# Reshaping a minibinder against a PIN domain protein

The target is a PIN domain-containing protein from Candidatus Pacearchaeota.

Target sequence: MLILPDTNFLIYLVKQKLFYQLDLFSPNYKFIVLDKIEEELEKLAVKNDNAKVVLSVLDTMKKDKIISIVKVEGKADNAIIKTAEKHKTENFAVATLDKELINRLKKIHVKIIIIRARKKLEYF

Starting minibinder sequence: SSSREIFRELINIYKELAAEAEKPKLSKEELERIYERLKALLKMVKDLLREVRAEGTEDEEAVERLMKEVSDLMIEPIVRRN

Predicted complex (target, then binder):
């Protein structure tokens, strides 16, 4: 499965120790990470230790060849929608905690991974 | 059953790697080796989980807990080898 996570989803995975649940969800998952998301993480990492850990994990995933960095234009949410549209005929999901983004993704029939109150990854 | 024997073996490998990862002075090379061994262990735990799910036993939760422990331990060498 290809998974496109947003910034807050990645930080929450590290903070709550939920990375193992991606393997439960899809044993052979790969990330698609927008360059804007990586840039945002770099800015946050100045003051946020969880963002620093996310960057280290992403660097390791690059070495393991289980991540693709995609260059995009414009605002991150619009770029997520455009990228999701390109992949919606594949085994693909967007991982996000943002309610507004979720509503937009529902309209284009893209699979959505969320984190429930019990710290569990689920499809929306 | 053979699934329970495999599970015990994977727990033993995890305990060895956890003890190695707790050592205070590890080189970049040692951390990379620990990471590669944990990655291989995670793969074996994922394979075991697939088999236990097919069997439909209560052992599934125990294997999921081991998967969590291995995944959490893998973060350590990633952060430290910088």
């Amino acid at each position: 499965m290809l998974i496109l996570p947003d910034t807050n989803f990645l930080i929450y995975l590290v903070k709550q120790k939920l990375f193992y649940q991606l393997d439960l969800f899809s044993p052979n998952y790969k990330f698609i990470v927008l360059d804007k998301i990586e840039e945002e993480l770099e800015k946050l990492a100045v003051k946020n230790d969880n963002a620093k850990v996310v960057l280290s994990v992403l660097d390791t995933m690059k070495k393991d060849k289980i991540i693709s960095i995609v260059k995009v234009e414009g605002k991150a949410d619009n770029a997520i929608i455009k990228t999701a549209e390109k992949h919606k005929t594949e085994n693909f999901a967007v991982a996000t905690l943002d309610k507004e983004l979720i509503n937009r993704l529902k309209k284009i029939h893209v699979k959505i991974i969320i984190i429930r109150a019990r710290k569990k990854l689920e499809y929306f | 059953s053979s699934s329970r024997e495999i599970f015990r073996e994977l727990i033993n490998i995890y305990k060895e790697l956890a003890a190695e990862a707790e050592k205070p002075k590890l080189s970049k090379e040692e951390l990379e080796r620990i990471y590669e061994r944990l990655k291989a262990l995670l793969k074996m735990v994922k394979d075991l989980l697939r088999e236990v799910r097919a069997e439909g036993t209560e052992d599934e939760e125990a294997v999921e807990r081991l998967m969590k422990e291995v995944s959490d331990l893998m973060i350590e060498p990633i952060v430290r080898r910088n």

All structures here are predicted, and every binding outcome is computed from their interfaces rather than measured.

## The contacts at target Leu24 and Ser56 to Thr60

The Arg53→Glu/Glu64→Asp variant's predicted grip on the target is far looser than the starting design's. In the starting binder, Arg53 on helix 2 grazes target Leu24, and Glu64 on helix 3 rests against the same leucine. The swaps reverse one charge and shorten an acidic side chain, which could leave this nonpolar spot poorly covered. That is only an inference, since the variant has no reliably modelled pose. The starting design remains the current lead.

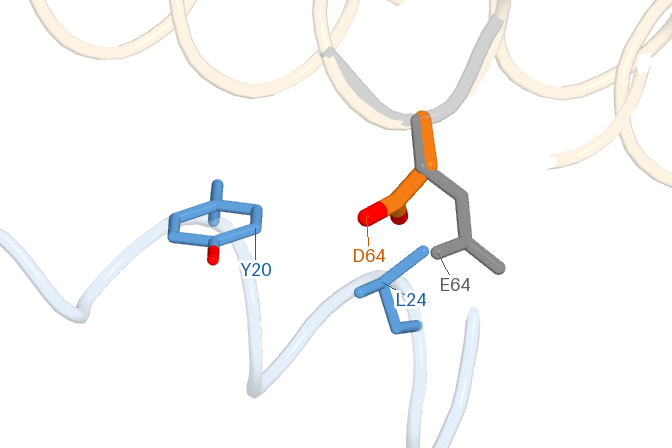
Binder Glu64→Asp near target Tyr20 and Leu24, with the variant laid onto the earlier pose, the old side chain gray, the new one orange and target residues blue. These views use one predicted model apiece and draw its polar contacts as dashes; the description keeps to bonds found in a majority of the models.

Introducing Ile78→Tyr/Asn82→Thr into the binder lowers its predicted affinity. Binder Ile78 lies against target Ser56, Val57 and Thr60, while the terminal Asn82 hydrogen-bonds to that serine. A tyrosine ring may be too bulky for the isoleucine's place, but the variant's placement is too uncertain to show this or to separate the swaps. Neither is kept.

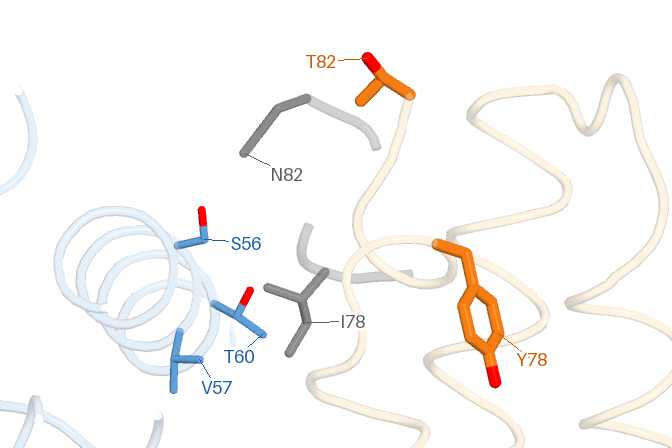
Binder Ile78→Tyr/Asn82→Thr, laid onto the earlier pose beside target Ser56, Val57 and Thr60.

## Helix 2 and the surface around target Asp23

Should the binder carry Glu16→Ala/Leu42→Phe, its affinity is expected to rise. Position 16, on helix 1, has no lasting contact with the target in either form. On helix 2, Leu42 only brushes target Asp23, whereas Phe42 settles against it, and binder Met67 now reaches the aspartate too. The larger ring plausibly fills space that leucine leaves open, although a contribution from the helix-friendly alanine cannot be excluded. Both swaps enter the current lead.

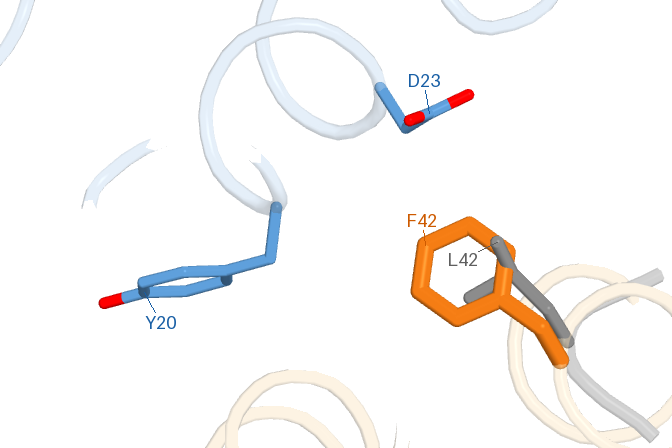
Binder Leu42→Phe with target Tyr20 and Asp23.

The Tyr35→Trp/Phe42→Asp/Arg81→Lys variant's modelled grip is far looser than the current lead's. Binder Trp35 still leans on target Thr60 but lacks the tyrosine's hydrogen bond to target Asp64. Binder Asp42 puts a negative charge beside target Asp23, where the ring used to sit, and Lys81 stays near the like-charged target Lys63, just as arginine does. Binder Lys46 also loses its hydrogen bond to the backbone of target Pro27. Trading packing for repulsion at position 42 is a likely cost, though it is not tested alone. The variant is dropped.

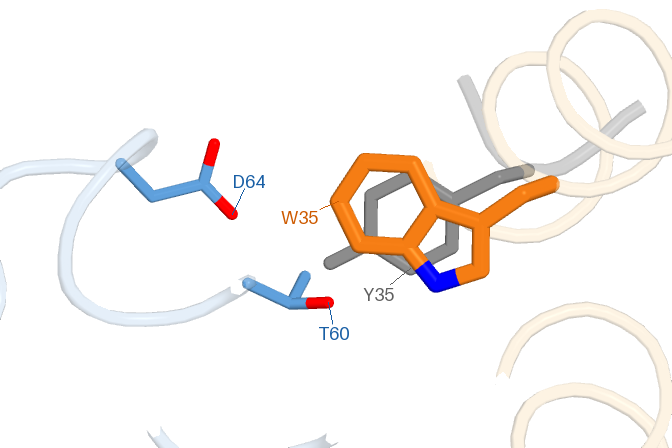
Binder Tyr35→Trp with target Thr60 and Asp64.

Introducing Leu49→Tyr/Arg50→His/Arg81→Met raises the binder's computed affinity. Binder Tyr49 lies against target Leu24, which the leucine hardly reaches. Arg50 has no consistent partner, but His50 hydrogen-bonds to the backbone of target Asp23 and nestles against target Leu24 and Pro27. Binder Met81 merely skims target Thr60, yet it removes a positive charge from beside target Lys63.

Packing also spreads elsewhere: binder Lys39, Lys46 and Glu64 now press against target Asp64, Pro27 and Tyr20, respectively, although binder Ser71 gives up its hydrogen bond to that tyrosine's backbone. Better coverage of nonpolar surface and relief of repulsion may both contribute. All three swaps pass into the current lead.

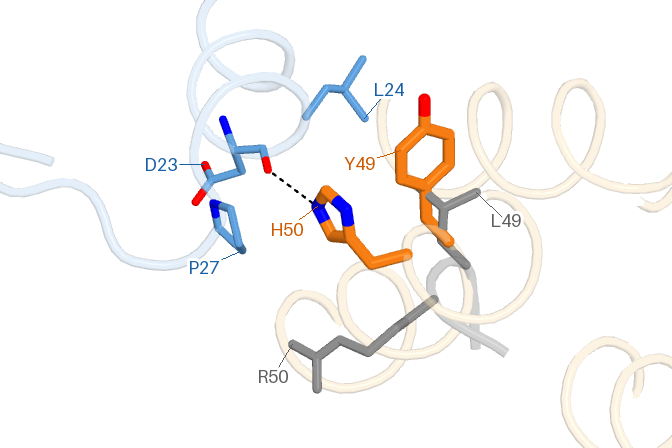
Binder Arg50→His and Leu49→Tyr with target Asp23, Leu24 and Pro27.

## The binding face of helix 3

Should the binder carry Asp72→Ser/Ile78→Leu, its affinity is predicted to fall. Binder Asp72 sits against target Lys17, a contact that the smaller, neutral serine scarcely maintains. Leu78 meets target Ser56, Val57 and Thr60 just as isoleucine does, but other contacts shift. Binder Tyr35 moves its hydrogen bond from target Asp64 to Thr60, and binder Lys39 no longer packs against that aspartate. New contacts from binder Ile75 to target Val53 and from binder Asn82 to target Ser56 apparently do not compensate. Either the lost charge or leucine's different branching could be responsible, and the current lead stands.

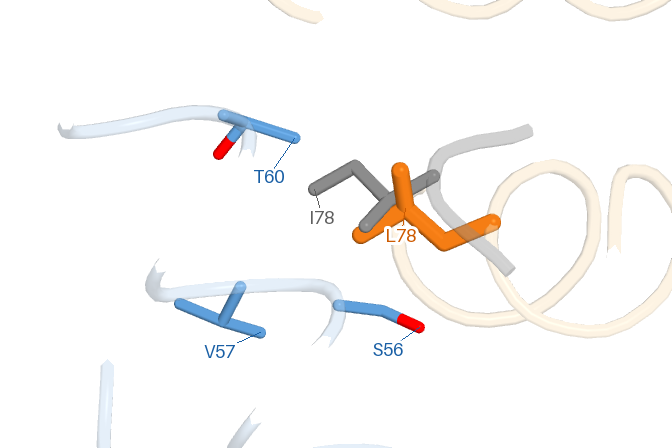
Binder Ile78→Leu with target Ser56, Val57 and Thr60.

The Arg65→Gln/Met67→Ala variant's predicted grip is looser than before. Binder position 65 has no regular target partner with either side chain. Met67 spans target Asp23 and Leu24, while alanine reaches only the leucine. Binder His50 loses its hydrogen bond to the target Asp23 backbone, and binder Lys39 its packing against target Asp64. The interface is thinner, but this comparison cannot pin the decline on the missing methionine. Neither swap is retained.

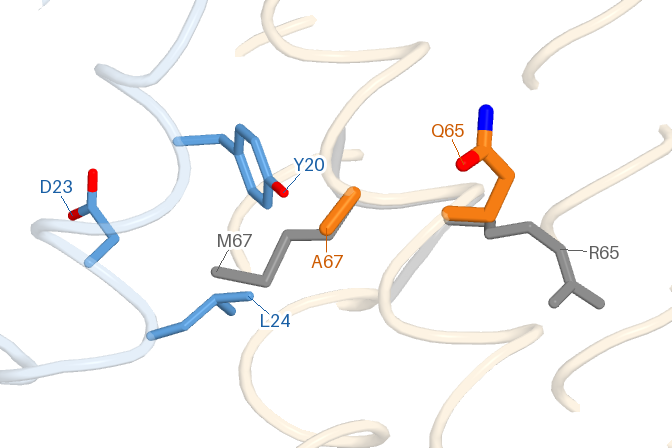
Binder Met67→Ala and Arg65→Gln with target Tyr20, Asp23 and Leu24.

Introducing Met67→Ala/Lys68→Ser/Asp72→Gly sharply lowers predicted affinity. Binder Ala67 leaves target Asp23 and Leu24 and only grazes target Tyr20. Ser68 keeps the lysine's contact with that ring, but Gly72 lets go of target Lys17. Hydrogen bonds disappear from binder His50 to target Asp23 and from binder Asn82 to target Thr60 and Lys63. In return, binder Glu64 forms a salt bridge with target Lys120, and binder Ser71 bonds to the target Tyr20 backbone. Trimming so much of one face probably removes support, and glycine may also destabilize the helix. The current lead is unchanged.

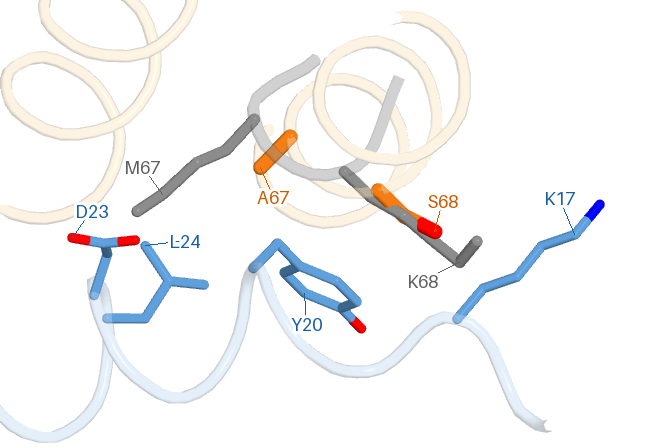
Binder Met67→Ala and Lys68→Ser with target Lys17, Tyr20, Asp23 and Leu24.

## The scaffold behind the interface

Should the binder carry Leu10→Tyr/Glu61→Pro, its affinity is expected to hold roughly steady. Neither position engages the target before or after, and the only contact lost is the hydrogen bond from binder Asn82 to target Thr60. Proline often disrupts helices, but position 61 is near the start of helix 3, where it may be easier to accommodate. The swaps are not carried forward.

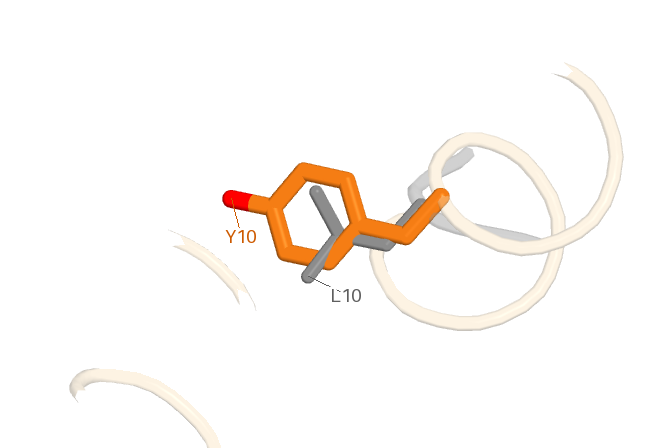
Binder Leu10→Tyr, with no target residue close enough to be drawn.

The Ser3→Ile/Pro77→Val variant's modelled grip is tighter than before. Neither site makes a sustained target contact in either form, so any explanation is indirect. Binder Ile75 gains packing against target Phe19 and Val57, while binder Asn82 loses its hydrogen bonds to target Thr60 and Lys63. Replacing a proline late in helix 3 restores a backbone hydrogen-bond donor and may let that stretch present Ile75 better, though Ile3 could also matter. This variant becomes the current lead.

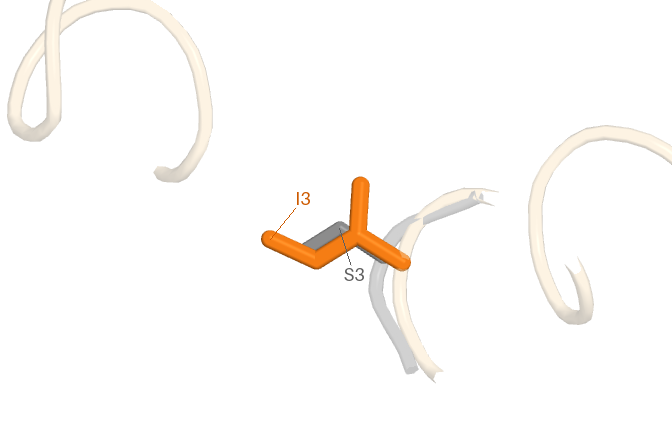
Binder Ser3→Ile, with no target residue near enough to appear.

## Charged positions and the contact at target Val53

Introducing Glu36→Arg/Val70→Ile leaves predicted affinity about where it was. Binder Glu36 lies near the like-charged target Asp64. Arginine removes that pairing but finds no stable partner, and position 70 stays out of the interface. The apparent repulsion therefore seems to cost little, and the current lead stays.

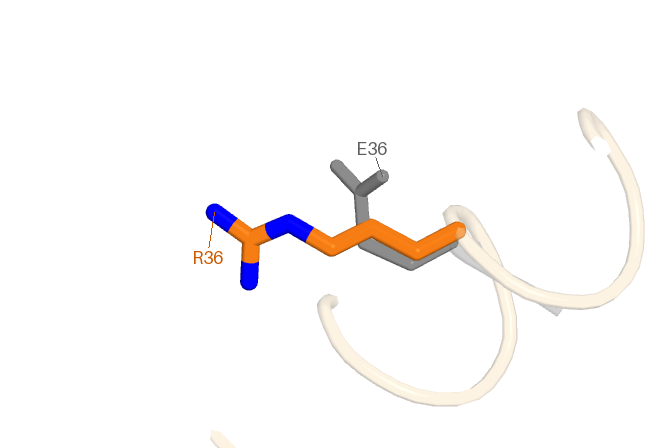
Binder Glu36→Arg, with no target residue within drawing range.

Should the binder carry Glu29→Ala/Lys46→Val, its computed affinity holds about level. Position 29 does not engage the target either way. Binder Val46 preserves the lysine's packing against target Asp23 and Pro27, but gives up the salt bridge to the former and the backbone hydrogen bond to the latter. Binder Lys28 also comes near the like-charged target Lys63. Packing may be what counts most at position 46, since exposed polar interactions must compete with water. The swaps are left behind.

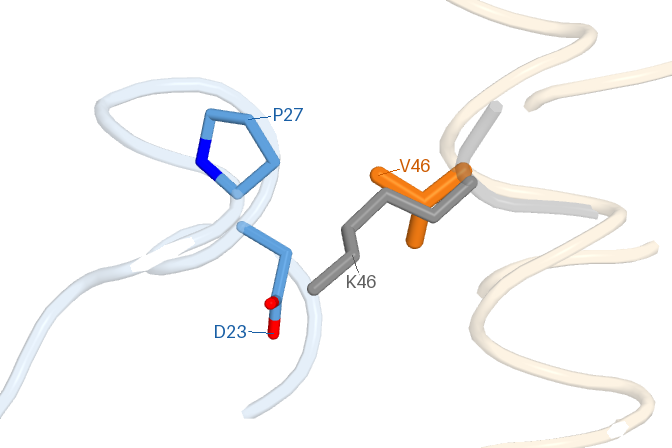
Binder Lys46→Val with target Asp23 and Pro27.

The Glu64→His/Val79→Tyr variant's predicted grip is far looser than the current lead's. Binder His64 still touches target Leu24 but loses the glutamate's hydrogen bond and packing with target Tyr20. Binder Val79 contacts target Val53, and the tyrosine reaches further, adding target Val14 and Asp49 and a hydrogen bond to target Asn50. Nearby, binder Glu76 gains a salt bridge with target Lys17, and binder Ile78 meets target Val53.

On helix 2, however, binder Tyr35 loses its hydrogen bond to target Asp64, and binder Lys39 its packing there. The bulky ring may shift the binder, gaining local contacts at the expense of more useful ones, or the loss at target Tyr20 may dominate. The variant is discarded.

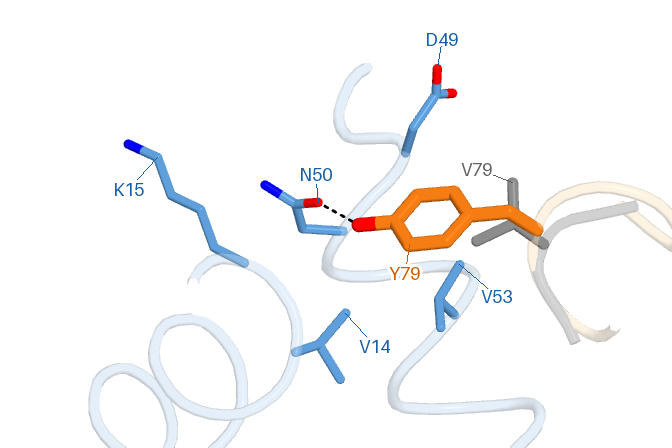
Binder Val79→Tyr with target Val14, Lys15, Asp49, Asn50 and Val53, with the old binder laid onto the new pose.

## Binder position 67 opposite target Asp23 and Leu24

Introducing Glu29→Ala/Arg37→Lys/Met67→Ala keeps modelled affinity about the same. Positions 29 and 37 have no persistent target contacts, and binder Ala67 retains target Leu24 while losing Asp23. Binder His50 loses its backbone hydrogen bond to that aspartate, and binder Lys46 and Ile78 stop packing against target Pro27 and Val57, respectively. The contacts do not explain why these losses are tolerated. The current lead is retained.

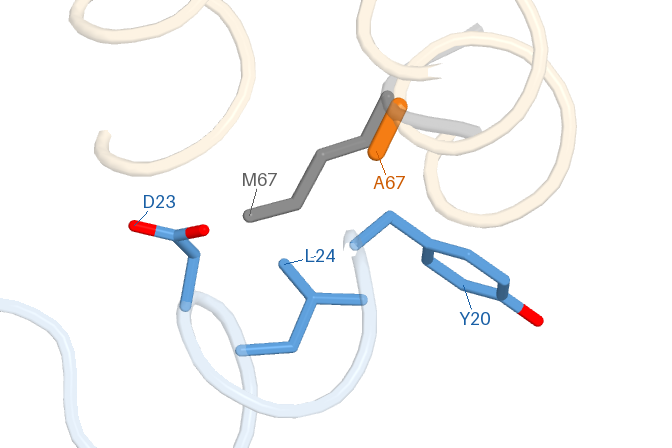
Binder Met67→Ala with target Tyr20, Asp23 and Leu24.

Should the binder carry Glu9→Leu/Ala62→Gly/Met67→Ala, its affinity is predicted to stay much the same. Positions 9 and 62 remain off the interface. Binder Ala67 again keeps only target Leu24, binder His50 loses its bond to target Asp23, and binder Lys46 its packing against target Pro27. The methionine looks dispensable in this background, but nothing is gained and the swaps are not adopted.

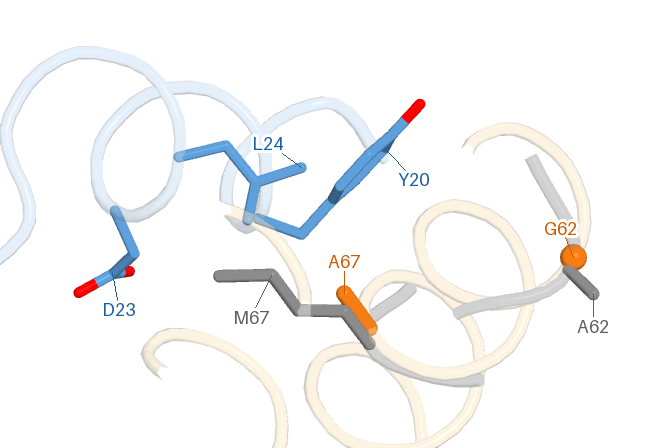
Binder Met67→Ala and Ala62→Gly with target Tyr20, Asp23 and Leu24.

The Val52→Ala/Met67→Ala variant's computed grip is neither appreciably tighter nor looser than before. Position 52 has no lasting target partner. Binder Ala67 holds target Leu24 but not Asp23, and binder His50 again loses its hydrogen bond, while binder Ser71 gains one to the target Tyr20 backbone. The earlier declines involving Met67→Ala may thus reflect the accompanying swaps, or a background lacking Ile3 and Val77. The current lead stays in place.

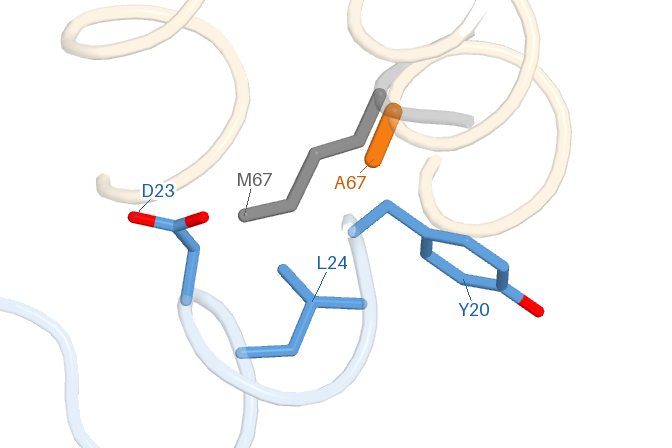
Binder Met67→Ala beside target Tyr20, Asp23 and Leu24.

## The whole interface

The best design overall carries Ser3→Ile/Glu16→Ala/Leu42→Phe/Leu49→Tyr/Arg50→His/Pro77→Val/Arg81→Met. It is predicted to bind far better than the starting design, and its interface is modelled with confidence.

Final sequence: SSIREIFRELINIYKALAAEAEKPKLSKEELERIYERLKALFKMVKDLYHEVRAEGTEDEEAVERLMKEVSDLMIEVIVRMN

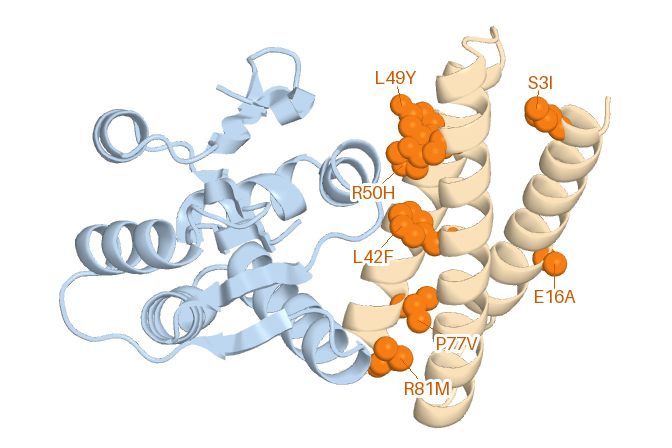
The whole final complex, with the target pale blue, the binder pale orange and the side chains that differ from the start as orange spheres.

The predictions favor broad packing from helices 2 and 3, though the grouped swaps make each position's role an inference. On helix 2, they favor rings at binder positions 42, 49 and 50, here Phe, Tyr and His, covering target Asp23, Leu24 and Pro27. Binder position 46 can pack there as either lysine or valine. Binder Tyr35 and Lys39 supply a hydrogen-bond donor and a positive charge for target Asp64.

On helix 3, they favor keeping binder Glu64, Lys68 and Ser71 around target Tyr20, and binder Asp72 against target Lys17. Compact, branched hydrophobic residues at binder positions 75, 78 and 79 suit the patch formed by target Phe19, Val53, Ser56, Val57 and Thr60. Valine in place of proline at binder position 77 and a neutral residue at 81 both accompany predicted gains, while Met67 appears replaceable in the final background.

The predictions argue against an acid at binder position 42, tyrosine at 78 or 79, and shortening several helix 3 contact residues together. Even the conservative Glu64→Asp and Ile78→Leu appear only in variants with weaker predicted binding, so the original side chains are the safer choice at those binder positions.